User: The target is a putative ATP-dependent zinc protease domain-containing protein from Pseudomonadota.
Target sequence: MMDKSATKAPRKRKTRAELAVIGWRETVTLPDLGLIEIHAKIDTGALTTALHASHVKTYEKDGALWVQFRPPRIGRKKPGLCHAPVHDQREVRNTSGVPVPRIFIRTTLQIAGRSWLIDVSLADRTQMTFPIIIGRSAIRRHRLLVDCGRSYLTRHPDEPPTETLRERNRS
Starting binder sequence: QLFPIDDDDENGKRVSFAFNSPNGSYVNFFYDEDDDDYEEDFKYYRKKFYKYYKKLGYSDEEIEKFFKFHRKIQ

Backbone model:
Amino acid sequence: MMDKSATKAPRKRKTRAELAVIGWRETVTLPDLGLIEIHAKIDTGALTTALHASHVKTYEKDGALWVQFRPPRIGRKKPGLCHAPVHDQREVRNTSGVPVPRIFIRTTLQIAGRSWLIDVSLADRTQMTFPIIIGRSAIRRHRLLVDCGRSYLTRHPDEPPTETLRERNRS
Amino acid sequence: QLFPIDDDDENGKRVSFAFNSPNGSYVNFFYDEDDDDYEEDFKYYRKKFYKYYKKLGYSDEEIEKFFKFHRKIQ
Repeated sequence: MMDKSATKAPRKRKTRAELAVIGWRETVTLPDLGLIEIHAKIDTGALTTALHASHVKTYEKDGALWVQFRPPRIGRKKPGLCHAPVHDQREVRNTSGVPVPRIFIRTTLQIAGRSWLIDVSLADRTQMTFPIIIGRSAIRRHRLLVDCGRSYLTRHPDEPPTETLRERNRS
Repeated sequence: QLFPIDDDDENGKRVSFAFNSPNGSYVNFFYDEDDDDYEEDFKYYRKKFYKYYKKLGYSDEEIEKFFKFHRKIQ
């Protein structure tokens, strides 16, 4: 029975999400792309996130621009062929200062037991150590502190450690 | 199409499976019928796909609609 005698609780203070610590590299998941537990560099020196992609092709579907691409290989498993709506397309300058076109998609990032949408550029990273670089714009609003001396702090799937600054400073 | 085709590449059956996401994006996986990795990969991705979307509150019926299986390409 709904209790009609219950009054509204006093106005609750909005509490900020607790800071979570992550390492400078982590295992992340992009579930909408079938990329499960891939290695990511958390790169606070980069504004935008970049995912390795090859065979990138745009096409129209139902009046909208789409992209197909081959994502990075994960261990021995064959990569799938990803298809996503193009979120944005713009020029970015490479390390030599030359403008190159870059396709952006919007997809879900799962890290540290949390999930949210991020913008991801598709880039050829064949010569790079990490299949994905997570940039500042993907994480800056999600209460994450990057520990440059630690790695893979968030690999525990069910009950991630809630190591917060408040817990660390007290009691 | 799926890959560059010379006339000789149409020699056998292919199997595939696909995952659609709620935002419309999707991933296709293609294997030759005799590929040893198909069964292992299918089980792996199906398990991970279900686990993730169940955590998000999707029902089994909804998740089955996201998952597509193309045992034979005719």
Nobody has measured binding here; the structures and the effects of each edit alike are a prediction model's output.
The first candidate pairs two edits in the binder's strand 2: S to M at position 25 and N to E at position 28. In the parent, S25 hydrogen-bonds to the backbone of the target's D32 and touches A84, while N28 pairs backbone to backbone with the target's L81. Relative to the parent, is this pair expected to raise or lower binding?

Model: Raise it, most likely, so this candidate becomes the parent. M25 gives up the hydrogen bond but lies against D32, A84 and T107 of the target. E28 keeps the backbone pairing with L81 and adds a hydrogen bond to H83. A larger nonpolar side chain at 25 and a new polar contact at 28 may both contribute, but the edits come together, so the gain can't be divided.

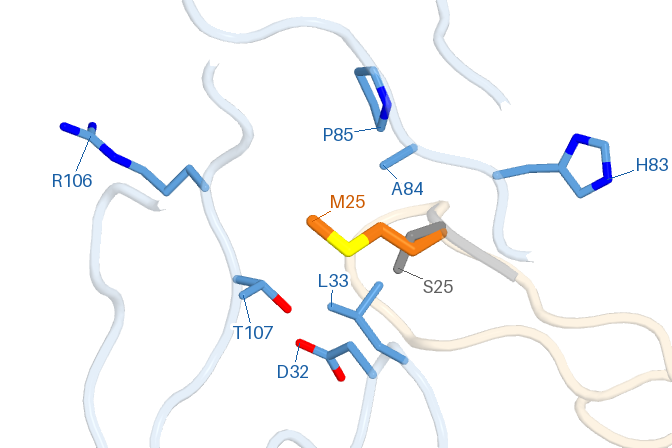
S to M at position 25, with the old side chain gray, the new one orange and the target's D32, L33, H83, A84, P85, R106 and T107 blue. These views use one predicted model apiece and draw its polar contacts as dashes; the text follows the consensus of the predictions, so the two can differ.

User: Next, I to E at position 5, in a loop, with E to K at position 28. I5 rests on the target's R70 and L81; E28 has the L81 pairing and the H83 hydrogen bond. If we swap in this variant, does the binder hold onto the target any differently?

Model: Yes, it is predicted to lose some hold, and the parent stays. E5 finds no steady partner, and K28 keeps only the backbone pairing. Elsewhere, the binder's Y53 loses its hydrogen bond to D32, though N23 now touches that residue. Losing the H83 contact is a plausible cause, but the model doesn't test either edit alone.

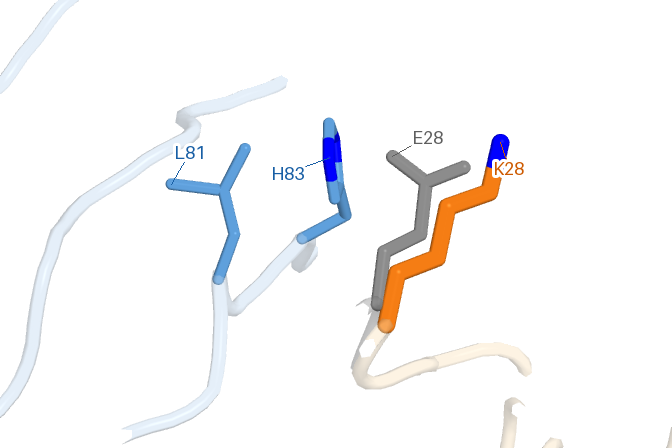
E to K at position 28, with the target's L81 and H83.

User: Take D to S at position 6, in the same loop. D6 forms a salt bridge with the target's R70. Would the edit help or hurt the interaction?

Model: Neither, really: predicted binding is about the same, and the parent is kept. S6 is uncharged and has no steady contact with the target. The salt bridge seems to add little to the predicted binding.

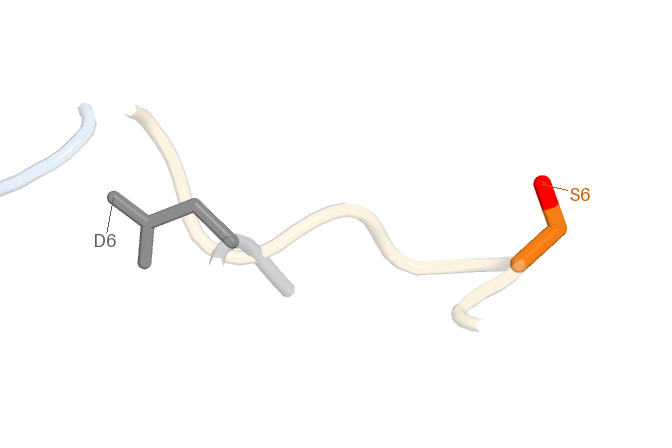
D to S at position 6, with the old binder laid onto the new pose; no target residue is close enough to be drawn.

User: Now L to P at position 2, near the binder's start, where L2 leans on the target's H83. Would this variant bind better or worse than the parent?

Model: About the same, by the prediction, so the parent doesn't change. P2 no longer reaches the target. That suggests L2's contact with H83 is dispensable, at least while other residues still engage H83.

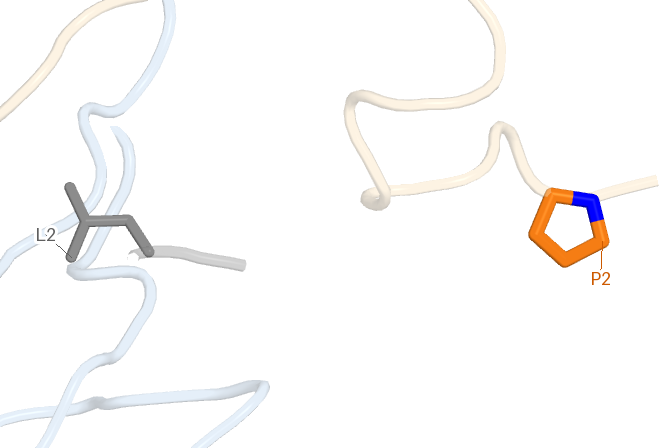
L to P at position 2, with the old binder laid onto the new pose; no target residue is close enough to be drawn.

User: Another pair: E to V at position 28 and F to Y at position 49. E28 is the residue bonded to H83 and paired with L81. F49, in helix 1, sits against the target's P31, G34 and I36. Good or bad for binding?

Model: Bad, and by a wide margin in the prediction; the parent stays. The model can't place this binder reliably, so there are no new contacts to interpret. V28 can't make a side-chain hydrogen bond to H83, and Y49 brings a polar hydroxyl to a largely nonpolar spot. Either could matter, and the pair doesn't say which.

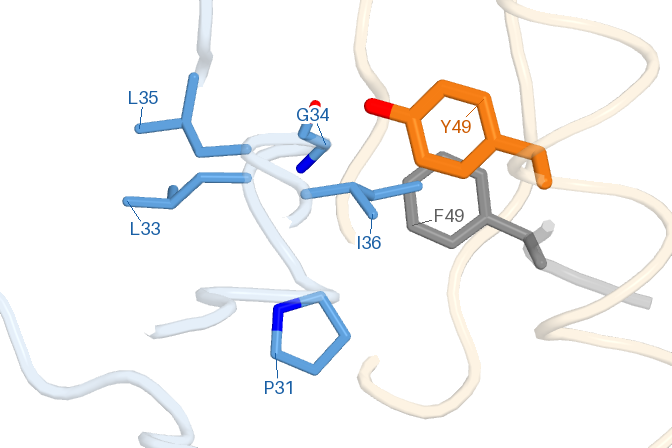
F to Y at position 49, with the target's P31, L33, G34, L35 and I36.

User: Back to position 6, this time D to E. The charge is kept on a longer side chain, and D6 has that salt bridge with R70. Give me a call: keep, cut, or indifferent?

Model: Indifferent; predicted binding is flat, and the parent stands. E6 has no steady contact, so the bridge to R70 is lost even though the charge remains. N23 picks up a contact with D32. As with serine here, losing the bridge costs nothing noticeable.

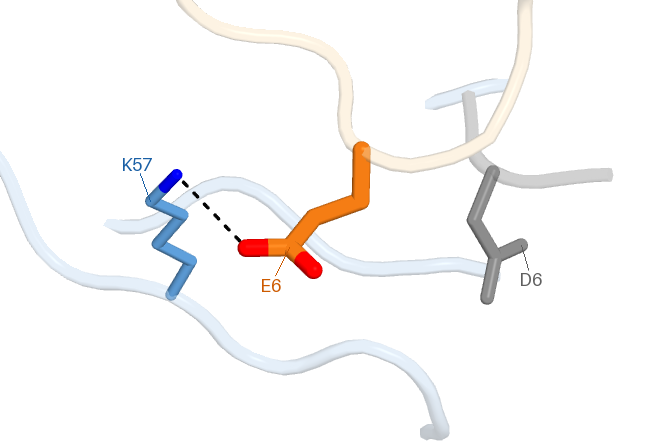
D to E at position 6, with the old binder laid onto the new pose and the target's K57 drawn.

User: What about E to V at position 40, in helix 1? E40 has no steady contact with the target. Would binding be expected to rise or fall?

Model: Neither; it is predicted to stay about where it is, and the parent remains. V40 doesn't make a steady contact either, which fits a position that plays little direct part in the interface.

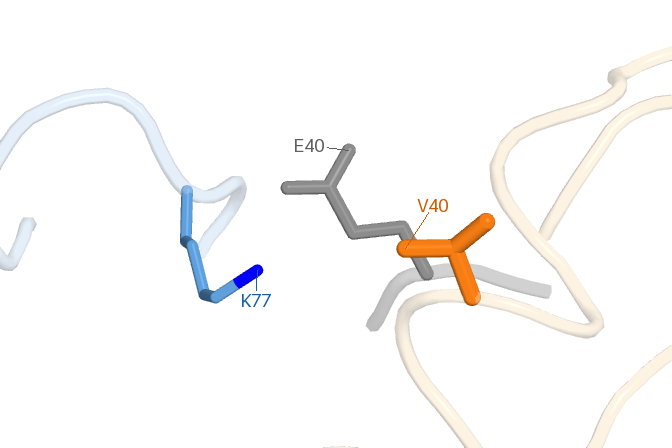
E to V at position 40, with the target's K77.

User: The next candidate combines I to N at position 5 with D to E at position 41. I5 touches R70 and L81, and D41, in helix 1, forms a salt bridge with the target's K77. Does the binder hold on any differently?

Model: Not really; the prediction is about the same, and the parent is unchanged. N5 loses both of its contacts, while E41 keeps the bridge to K77. The acid at 41 seems able to be either length, and I5's contacts look expendable in this pairing.

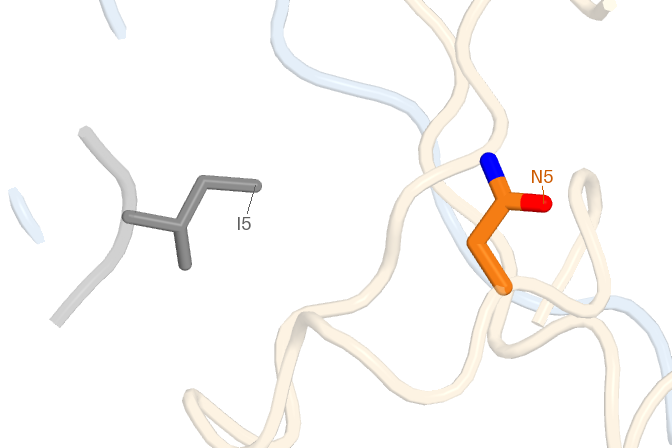
I to N at position 5, with the old binder laid onto the new pose; no target residue is close enough to be drawn.

User: Consider F to L at position 3, in the loop near the start of the chain. F3 lies against the target's K57. Help or hurt?

Model: Neither, really. Predicted binding is level with the parent, which stays. L3 leaves K57 and just grazes Q68 and L81, while the binder's Y45 gains a contact with K77. One loose nonpolar contact seems to stand in for another.

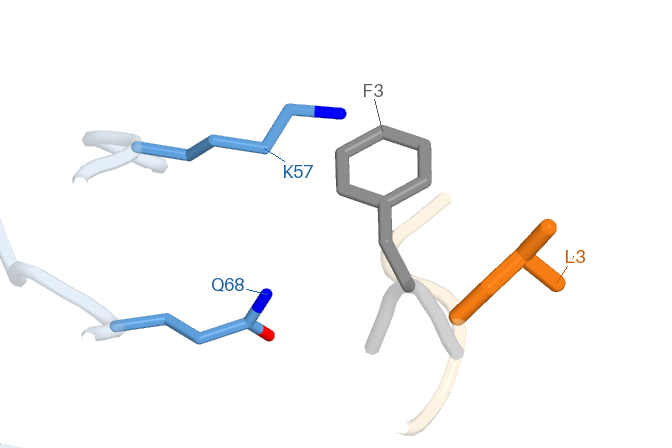
F to L at position 3, with the target's K57 and Q68.

User: Keep that F to L at position 3 and add F to S at position 29, in strand 2. F29 covers the target's P79 and G80. Better or worse than the parent?

Model: Much worse, by the prediction, and the parent is retained. S29 has only a faint contact with G80, and L3 has no steady one. New touches by F19 and N23 on D32, and by D41 on K77, don't make up for it. Since the edit at 3 is flat by itself, the loss points to 29, where a small polar side chain replaces a large aromatic one.

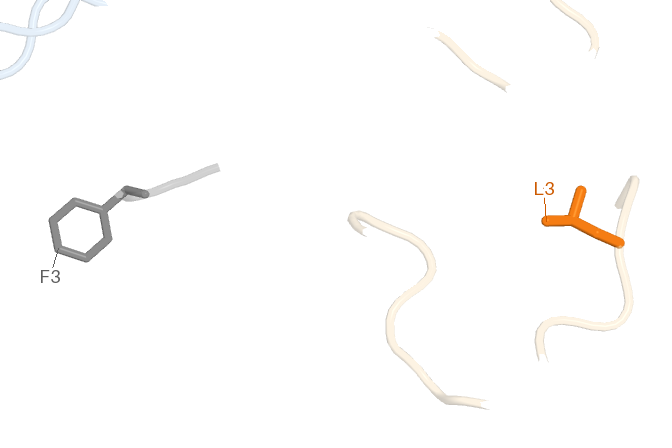
F to L at position 3, with the old binder laid onto the new pose; no target residue is close enough to be drawn.

User: Two tyrosines now: D to Y at position 6 and D to Y at position 41. In the parent, D6 bridges to R70 and D41 to K77. Good or bad for binding?

Model: Bad, by the prediction, and the parent stays. Y6 finds no steady contact. Y41 lies against K77 and K78 and hydrogen-bonds to the backbone of K78, but the charge pairing is gone. Y45 also loses I36, and Y53 loses its bond to D32. Two other edits at 6 are neutral, so suspicion falls on 41, though a bulky tyrosine at 6 isn't tested alone.

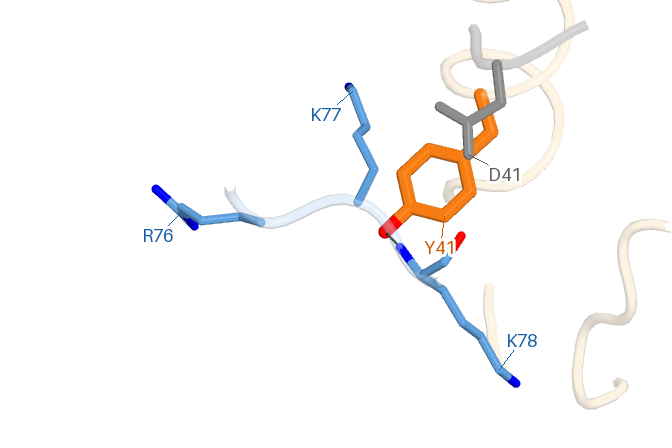
D to Y at position 41, with the target's R76, K77 and K78.

User: Position 49 again, with F to L as the only edit. F49 contacts P31, G34 and I36. Keep, cut, or indifferent?

Model: Keep; predicted binding improves, and this candidate becomes the parent. L49 still covers P31 and I36 but lets go of G34. F3 gains R70, F19 and N23 gain D32, and F29 gives up P79. A smaller nonpolar side chain may suit this spot better, though the contacts alone don't settle why.

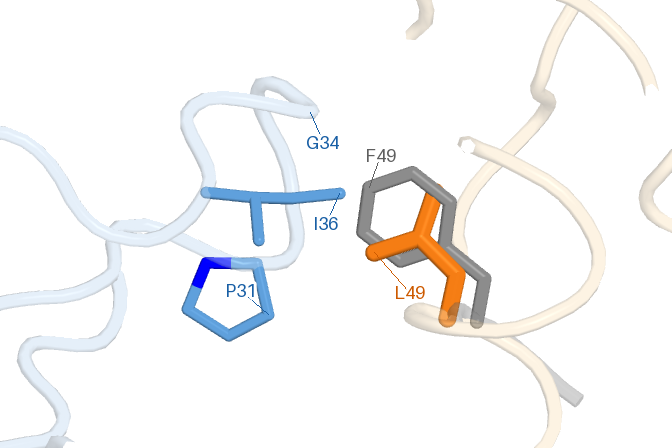
F to L at position 49, with the target's P31, G34 and I36.

User: On that new parent, try N to D at position 11, a loop residue with no steady target contact. Is binding expected to rise or fall?

Model: Neither; the prediction is about the same, and the parent holds. D11 has no steady contact either. F3 loses its touch on R70, without visible cost. The added charge seems to sit too far from the target to matter much.

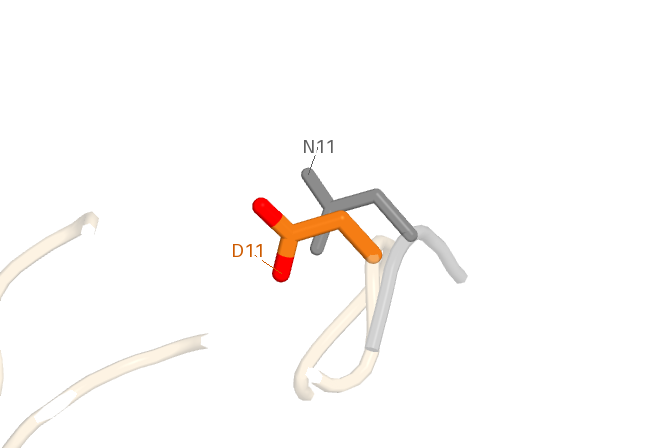
N to D at position 11; no target residue is close enough to be drawn.

User: Next, two arginines: Y to R at position 26, in strand 2, and Y to R at position 45, in helix 1. Y26 lies against W66 and H83, with side-chain and backbone hydrogen bonds to H83. Y45 lies against I36 and K77. Does the binder hold on any differently?

Model: Yes, it is predicted to lose hold, so the parent stays. R26 keeps the backbone pairing and some contact with H83 but loses W66 and the side-chain bond. R45 keeps I36 and loses K77. D35 also drops its salt bridge with K78. Positive charge near the target's lysines is a likely handicap, but the two edits can't be separated.

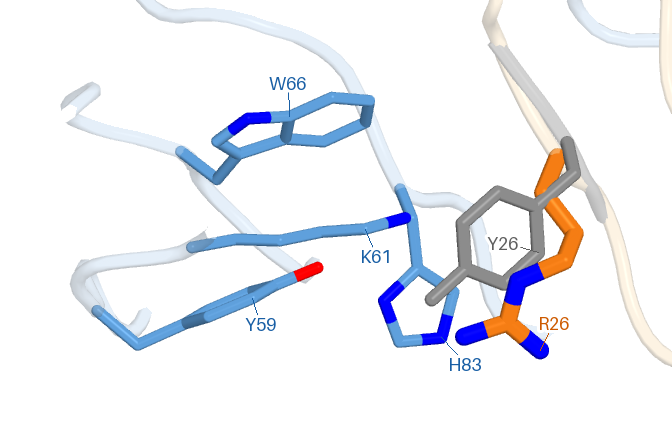
Y to R at position 26, with the target's Y59, K61, W66 and H83.

User: And V to T at position 27, in strand 2, where V27 contacts L33, G80 and C82? Help or hurt?

Model: Neither, really; predicted binding is about the same, and the parent is kept. T27 still touches G80 and C82 and trades its contact with L33 for a hydrogen bond to that residue's backbone. K51 loses a salt bridge with D158. The two side chains are close in size, which may be why the swap is tolerated.

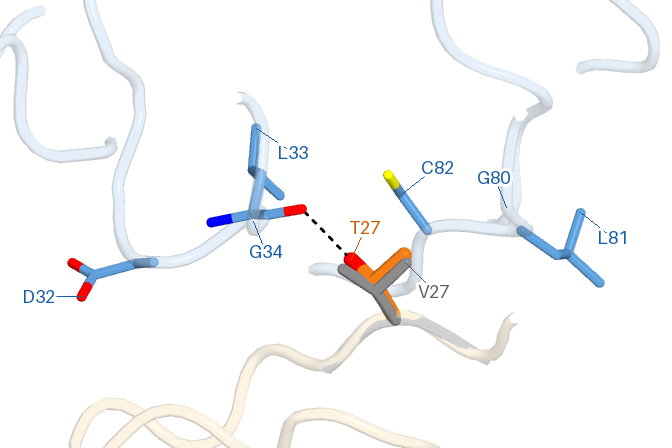
V to T at position 27, with the target's D32, L33, G34, G80, L81 and C82.

User: So which design stands best overall, and how does it compare with the start?

Model: The one carrying M25, E28 and L49, which is predicted to bind far better than the starting design.
Final binder sequence: QLFPIDDDDENGKRVSFAFNSPNGMYVEFFYDEDDDDYEEDFKYYRKKLYKYYKKLGYSDEEIEKFFKFHRKIQ

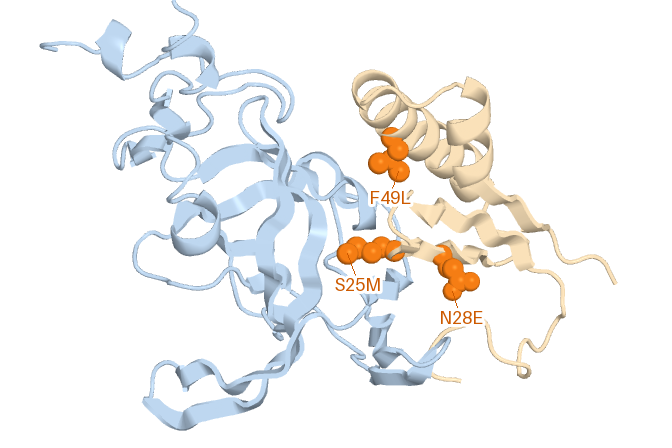
The whole final complex, with the target pale blue, the binder pale orange and the side chains that differ from the start as orange spheres.

User: What does this target want from a binder?

Model: The predictions favor a strand that pairs with the target's edge around L81 and H83, backed by a helix over P31, I36 and K77. In the strand, position 29 wants a large aromatic side chain over G80; serine there goes with a severe predicted loss. Position 28 favors glutamate, which can bond to H83; lysine and valine both appear in losing pairs. Methionine at 25 looks good for contact with D32, A84 and T107, though it is only tested alongside E28. Position 27 accepts valine or threonine.

On the helix, position 49 favors leucine against P31 and I36. Tyrosine there is doubtful, having been tried only with V28. Position 41 suits an acid, aspartate or glutamate, facing K77. Tyrosines at 26 and 45 look worth keeping, and arginine at both together is best avoided. Positions 2, 3, 5, 6, 11 and 40 tolerate at least some changes, so effort is better spent on the strand and helix.